The target is a transposase family protein from Holdemanella, possibly a single domain of it.

Target sequence: MIFMEGVIFITDEIITNILNIELKDLEDFSSYSKDGILYHDFTLKNRETSCPNCGLYSCNIKEYKARKIKHSAYNQRNCVLLYHARRFVCKDCGRTFYESNPFVSTEHSISKLTIINVLNELKEYNSTFSSVAEHNNISSTQAEAIFDDYVN

Starting minibinder: DEEEVRELLILAIRGMVFHFGEPFFEVIKNPNIPLEELKELMAEVAEDDEDINFDAKKENKRRDEVREIAEKKSLEELEELYQKFVEAAQ

In silico complex, binder last:
Amino acid sequence: MIFMEGVIFITDEIITNILNIELKDLEDFSSYSKDGILYHDFTLKNRETSCPNCGLYSCNIKEYKARKIKHSAYNQRNCVLLYHARRFVCKDCGRTFYESNPFVSTEHSISKLTIINVLNELKEYNSTFSSVAEHNNISSTQAEAIFDDYVN
Amino acid sequence: DEEEVRELLILAIRGMVFHFGEPFFEVIKNPNIPLEELKELMAEVAEDDEDINFDAKKENKRRDEVREIAEKKSLEELEELYQKFVEAAQ
Repeated sequence: MIFMEGVIFITDEIITNILNIELKDLEDFSSYSKDGILYHDFTLKNRETSCPNCGLYSCNIKEYKARKIKHSAYNQRNCVLLYHARRFVCKDCGRTFYESNPFVSTEHSISKLTIINVLNELKEYNSTFSSVAEHNNISSTQAEAIFDDYVN
Repeated sequence: DEEEVRELLILAIRGMVFHFGEPFFEVIKNPNIPLEELKELMAEVAEDDEDINFDAKKENKRRDEVREIAEKKSLEELEELYQKFVEAAQ
């Protein structure tokens, strides 16, 4: 029971604080280490989805694509969100599109929480792109790109 | 509570079978497969890539099968299975 209660606490913290979603919104979720990297491996619960081109609710799941999303490293651990995004196809117009998500930037493969932390750290006196990048386990180029996207 | 713990274990087992594929699916069907044999089966499988090579209909069917099997297991059996999966993934 104590082991399982610890699993519940860790899962709630990740789901609530990192993904900003609830357990009921997940189809699958697991956490494990592989080759020294901590993975949070999950699929969102399938929801009725309208086609962004024609607006009709006639979309089928065509495939899954694994997205590796960098997440801010605390205590210098490498952490990756392994998100299995659905690709939909509209039966009426034939357009394909990926499932929306609230936790990854479309351009950086870095979690939104990590992006926010990078931007907050860049507001600090004496911060540099290099120091912020090292603290968040991303490259200096990625930290610069995050900043450039924010100001534009 | 015990029902929430059970659901979390089932979610985790389904997720690991989804990601790691056939080796983990074999173990959920045949729980007596030892950890070392599971590790050998995993060594034969290429890493997942952005272009997952499977039909979504087949994968969703496998997800349903895994849940059906897991729901028939005791909490202790689910805990042992999850621990084997996590250890094999390392």

All structures and binding effects here are computed, not measured.

## Round 1

The starting design is the first template, the best design so far. What does A89G do in its helix 5?

Prediction: A large loss, with no reliable binding pose. A89 only grazes target Y32, S33 and K34, so contacts explain little. Glycine may weaken the helix.

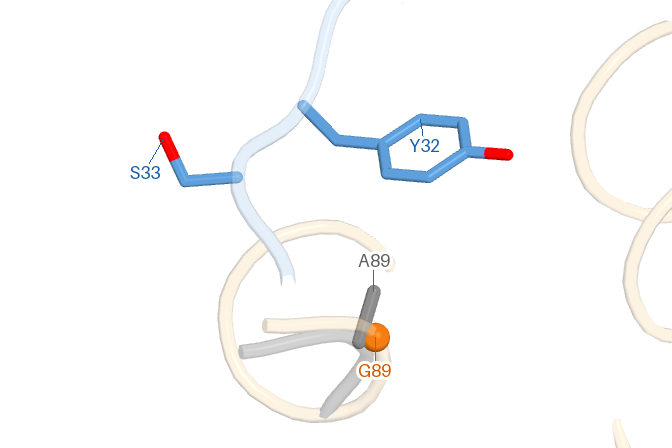
A89G against target Y32 and S33, with the old side chain gray, the new orange and target residues blue. The close-ups each come from a single predicted structure, whose polar contacts are dashed; the text counts only contacts that most of the models share.

## Round 2

How does E4L/L11F/A89Q, in helices 1 and 5, fare?

Prediction: It is strongly disfavored, and no convincing complex forms. E4 sits near the like-charged target D12, L11 rests on target D28, and A89 makes little contact. Phenylalanine may crowd position 11, but that edit is not isolated.

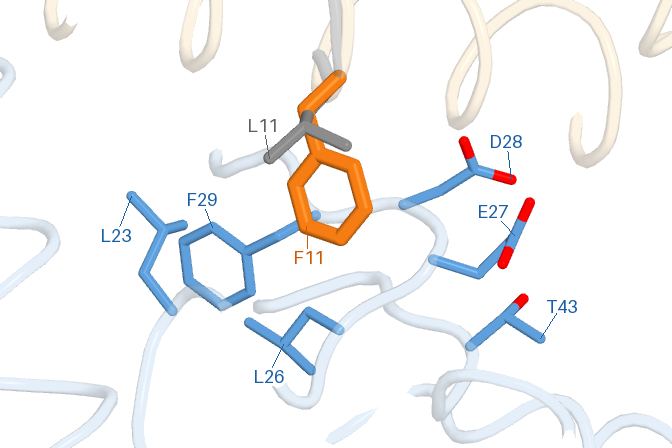
L11F beside target L23, E27, D28 and F29.

## Round 3

What follows from E79V in helix 5?

Prediction: Essentially no change. E79 packs against target M4, which the shorter valine only brushes. That contact appears dispensable, and the template stays.

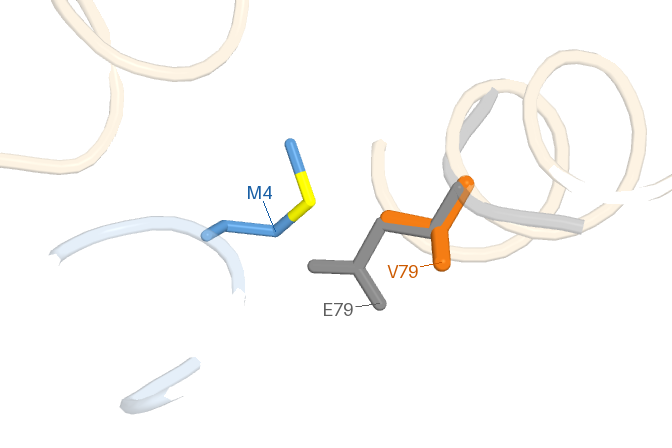
E79V beside target M4.

## Round 4

How does the calculation treat A12I/E50Q/A56E?

Prediction: A large loss, leaving the pose uncertain. In helix 1, A12 pairs backbones with target F29 and packs on S30. In helix 4, A56 nestles against target I61, K62 and Y64, while loop residue E50 skims target A66. Either alanine site may lack room for a larger side chain.

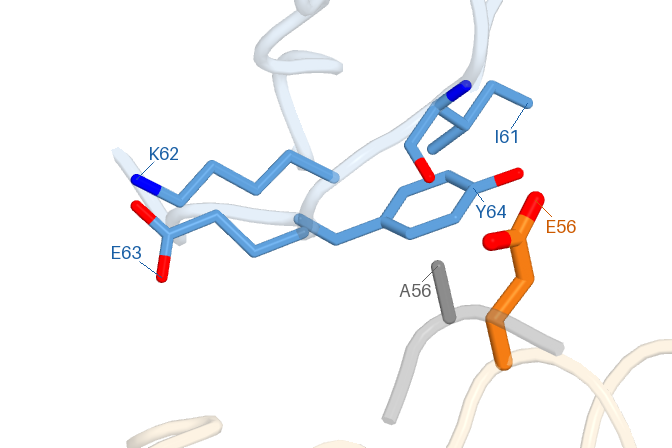
A56E among target I61, K62, E63 and Y64.

## Round 5

What is the effect of N53T in strand 1?

Prediction: A gain. N53 has no steady contact, whereas T53 packs on target K65. Binder I52 also gains a backbone hydrogen bond with target A66, and binder F54 reaches target H84. Beta-branched threonine suits strands and plausibly steadies this pairing. The variant becomes the template.

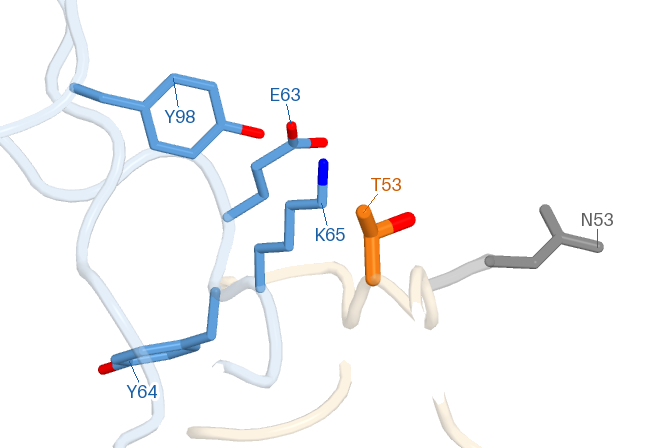
N53T near target E63, Y64 and K65.

## Round 6

What happens with Y82R in helix 5?

Prediction: The calculation strongly disfavors it and finds no dependable pose. Y82 packs on target F3 and hydrogen-bonds to the backbone of target S31. This template may rely on the ring's packing, which flexible arginine would not reproduce.

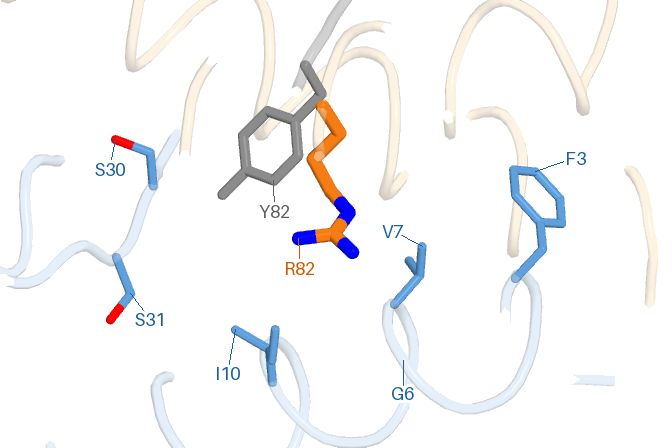
Y82R near target F3, V7 and S31.

## Round 7

Where does the loop edit E50D leave the design?

Prediction: About level. E50 lacks a steady partner, and D50 forms a salt bridge with target K68. An exposed ion pair competes with water, perhaps explaining the lack of benefit. The template is unchanged.

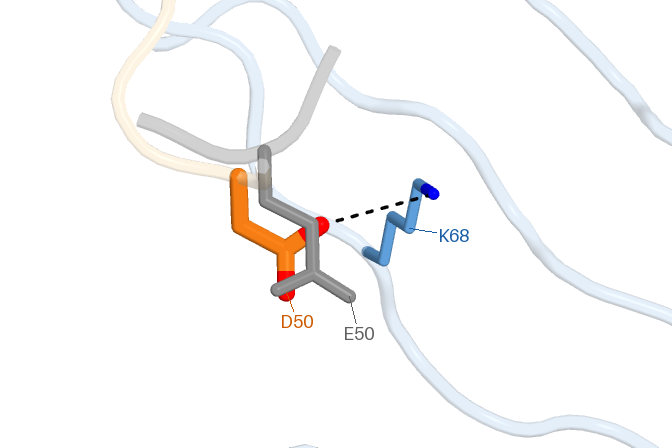
E50D beside target K68.

## Round 8

How does F20H/E50K/R63H compare?

Prediction: A large loss, without a trustworthy pose. F20, in helix 1, packs on target Y32, while E50 has no steady contact. R63, in helix 4, forms a salt bridge with target D28 and hydrogen bonds with T43 and Y64. Shorter, mostly neutral histidine probably cannot sustain that network, though the other edits may contribute.

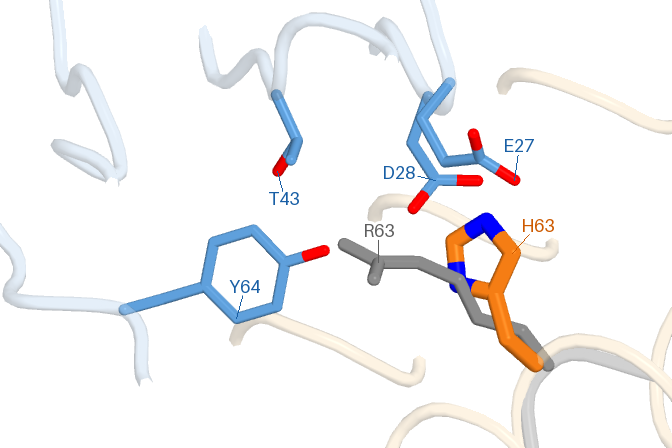
R63H near target E27, D28, T43 and Y64.

## Round 9

What comes of H19R/L41F/N60D, in helices 1, 3 and 4?

Prediction: Little difference. H19 touches target D41, L82 and H84, of which R19 keeps only L82. Binder position 41 stays out of contact. D60 retains asparagine's hydrogen bond to target Y64 and adds packing there. Gains and losses may cancel, and the template stands.

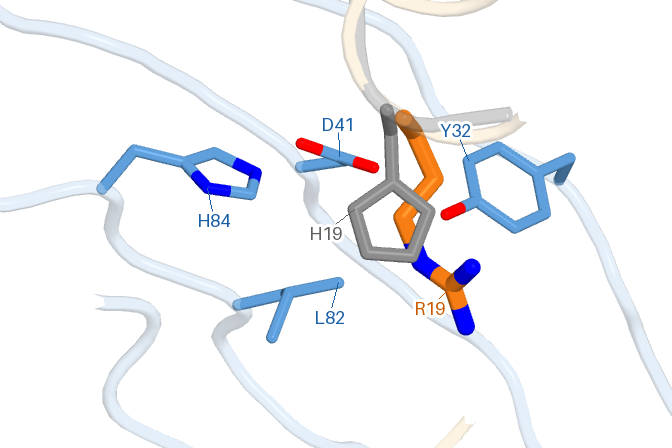
H19R near target D41, L82 and H84.

## Round 10

What does reversing a helix 1 charge with E4K do?

Prediction: The result is neutral. A like-charge pairing with target D12 becomes a salt bridge, yet this pair apparently matters little alone. The edit is not kept.

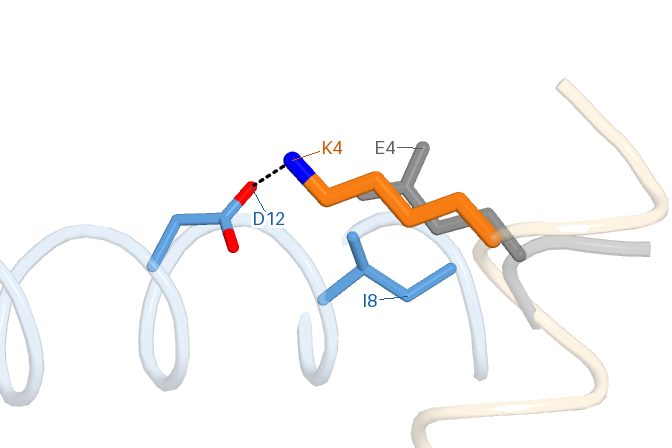
E4K near target I8 and D12.

## Round 11

How is the loop edit D51E received?

Prediction: Neither favored nor disfavored. D51 hardly reaches target K65, while the longer glutamate packs against it and forms a salt bridge. Again an added ion pair brings no clear benefit, so the template remains.

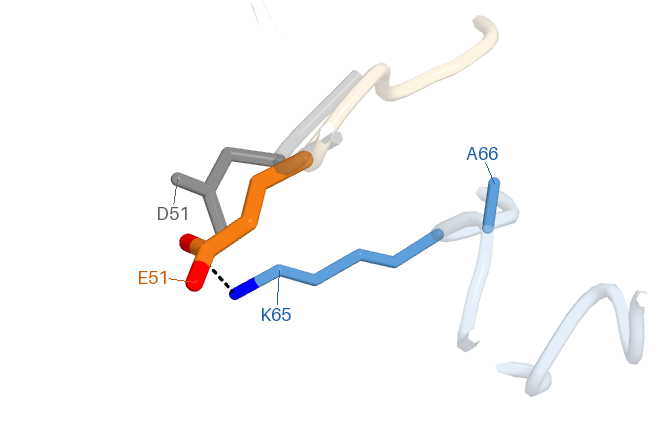
D51E near target K65 and A66.

## Round 12

What results from E4K/G15Q/Y82R?

Prediction: The combination is favored and becomes the template. In helix 1, G15 only grazes target D28. Q15 packs on target D28, F29, D41 and F42, and its amide, both donor and acceptor, supports hydrogen bonds with target D41, T43 and H84. The pose shifts, and R82 packs on target V7 while keeping the bond to the S31 backbone. K4 has no steady contact.

Since E4K alone is neutral and Y82R alone a large predicted loss, G15Q is the likeliest source of the gain, although it is never tried separately.

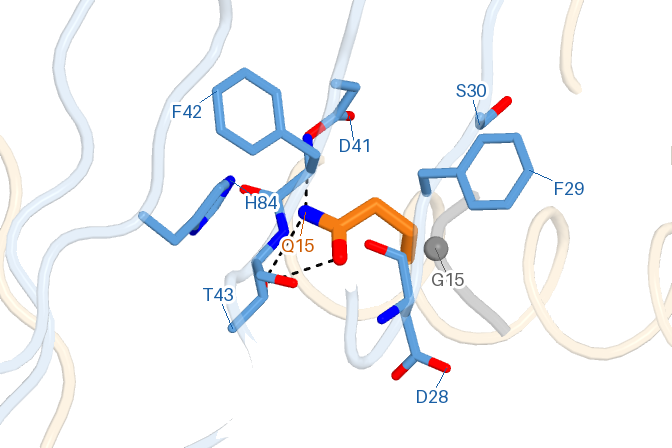
G15Q among target D28, F29, D41, F42, T43 and H84.

## Round 13

How does R14A/F18L/F54Y perform?

Prediction: A large loss, with no settled pose. In helix 1, R14 forms salt bridges with target E27 and D28, and F18 packs on target Y64 and H84. Strand residue F54 packs on Y64 and pairs with its backbone. The lost charge, lost ring or added hydroxyl could each be responsible.

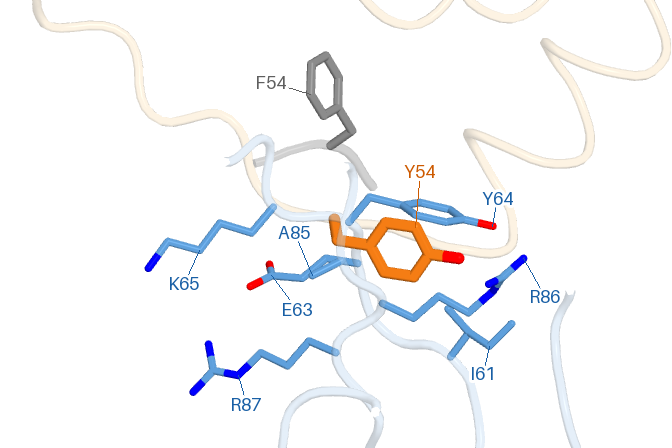
F54Y near target E63, Y64 and K65.

## Round 14

What is the verdict on F20Y/D51H/A89M?

Prediction: No appreciable change. Y20 hydrogen-bonds to target Y32, which F20 only brushes in this template. H51 gives up aspartate's salt bridge with target K65. M89 packs on target Y32 as alanine does, and adds a backbone hydrogen bond to K34. The set is tolerated but not adopted.

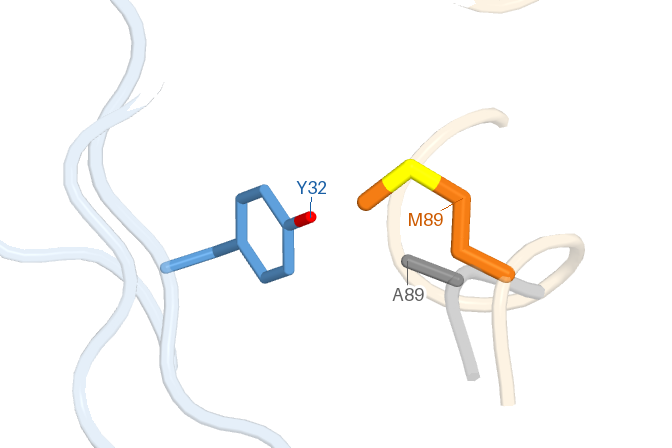
A89M beside target Y32.

## Round 15

What does R14N/F54L/A56V bring?

Prediction: It is heavily disfavored, and no credible pose emerges. Asparagine lacks R14's charge for target E27 and D28, and leucine lacks F54's ring for target Y64. A56 lies against target residues 61 to 64, bonded to the K62 backbone, where valine may be too bulky. The causes cannot be separated.

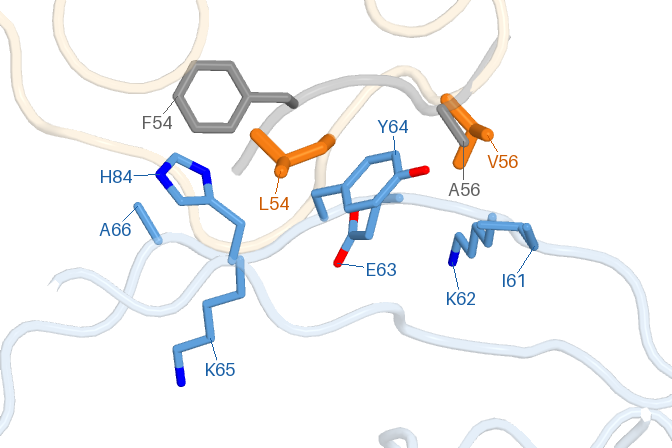
A56V and F54L along target I61 to A66, with H84.

## Round 16

How does D51E/N60D/A89V turn out?

Prediction: A gain, making this the template. E51 loses the contact with target K65, D60 preserves asparagine's hydrogen bond and packing with target Y64, and V89 packs on target Y32 like alanine. Elsewhere, binder K4 gains a salt bridge with target D12, and binder V5 packs on target M4 and I8. Valine may fit Y32 more snugly, but the contacts do not clearly explain the gain or credit one edit.

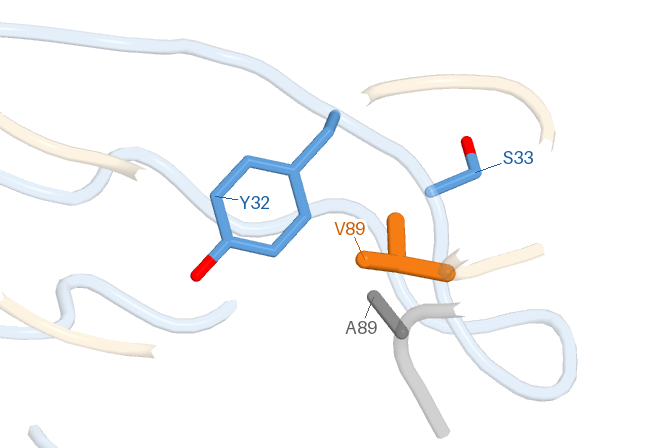
A89V near target Y32 and S33.

## Round 17

What is the outcome of M16K/R63E/V89A?

Prediction: A large loss, with no reliable pose. M16, in helix 1, packs on target S30 and Y32, where lysine would introduce a charge. R63E replaces target D28's salt-bridge partner with a like charge. V89A restores an alanine that earlier templates tolerate, so the other two edits are the stronger suspects.

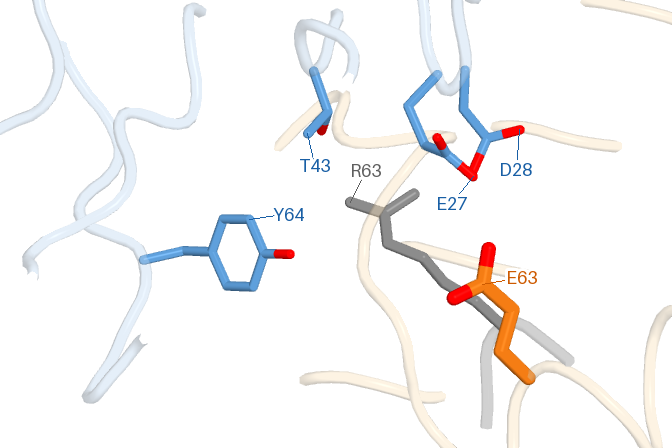
R63E near target E27, D28, T43 and Y64.

## What the target wants

The best design comes from round 16, carries E4K/G15Q/D51E/N53T/N60D/Y82R/A89V, and is strongly favored over the start by the calculation.

Final sequence: DEEKVRELLILAIRQMVFHFGEPFFEVIKNPNIPLEELKELMAEVAEDDEEITFDAKKEDKRRDEVREIAEKKSLEELEELRQKFVEAVQ

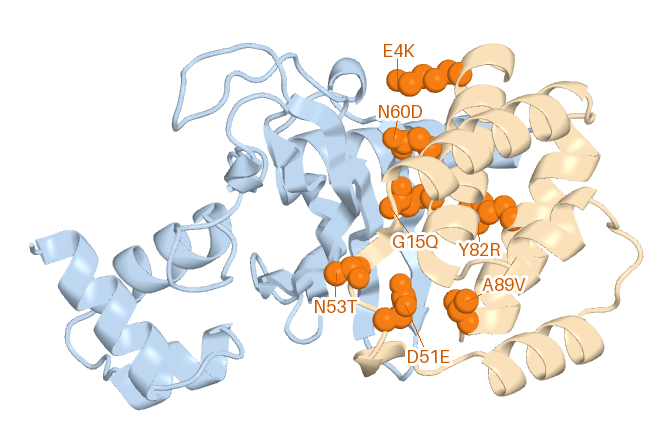
The final complex, with the target pale blue, the binder pale orange and changed side chains as orange spheres.

The predictions favor a binder that lies along the target's strands. Arginines at binder positions 14 and 63 meet the acidic patch of target E27 and D28, and glutamine at 15 bonds to target D41 and T43. Threonine at 53 appears to support backbone pairing with target Y64 and A66, while phenylalanines at 18 and 54 cover target Y64 and H84. Alanines at 12 and 56 fit close to the target backbone. Nonpolar side chains at 16, 20 and 89 meet target Y32, and those at 5 and 8 meet the target helix bearing M4 and I8.

The predictions argue against glycine at 89, and against arginine at 82 without accompanying edits. Replacing R14, R63 or F54, or enlarging A12 or A56, also looks costly, though that evidence comes only from combined edits. Single added salt bridges from positions 4, 50 or 51 offer little predicted benefit.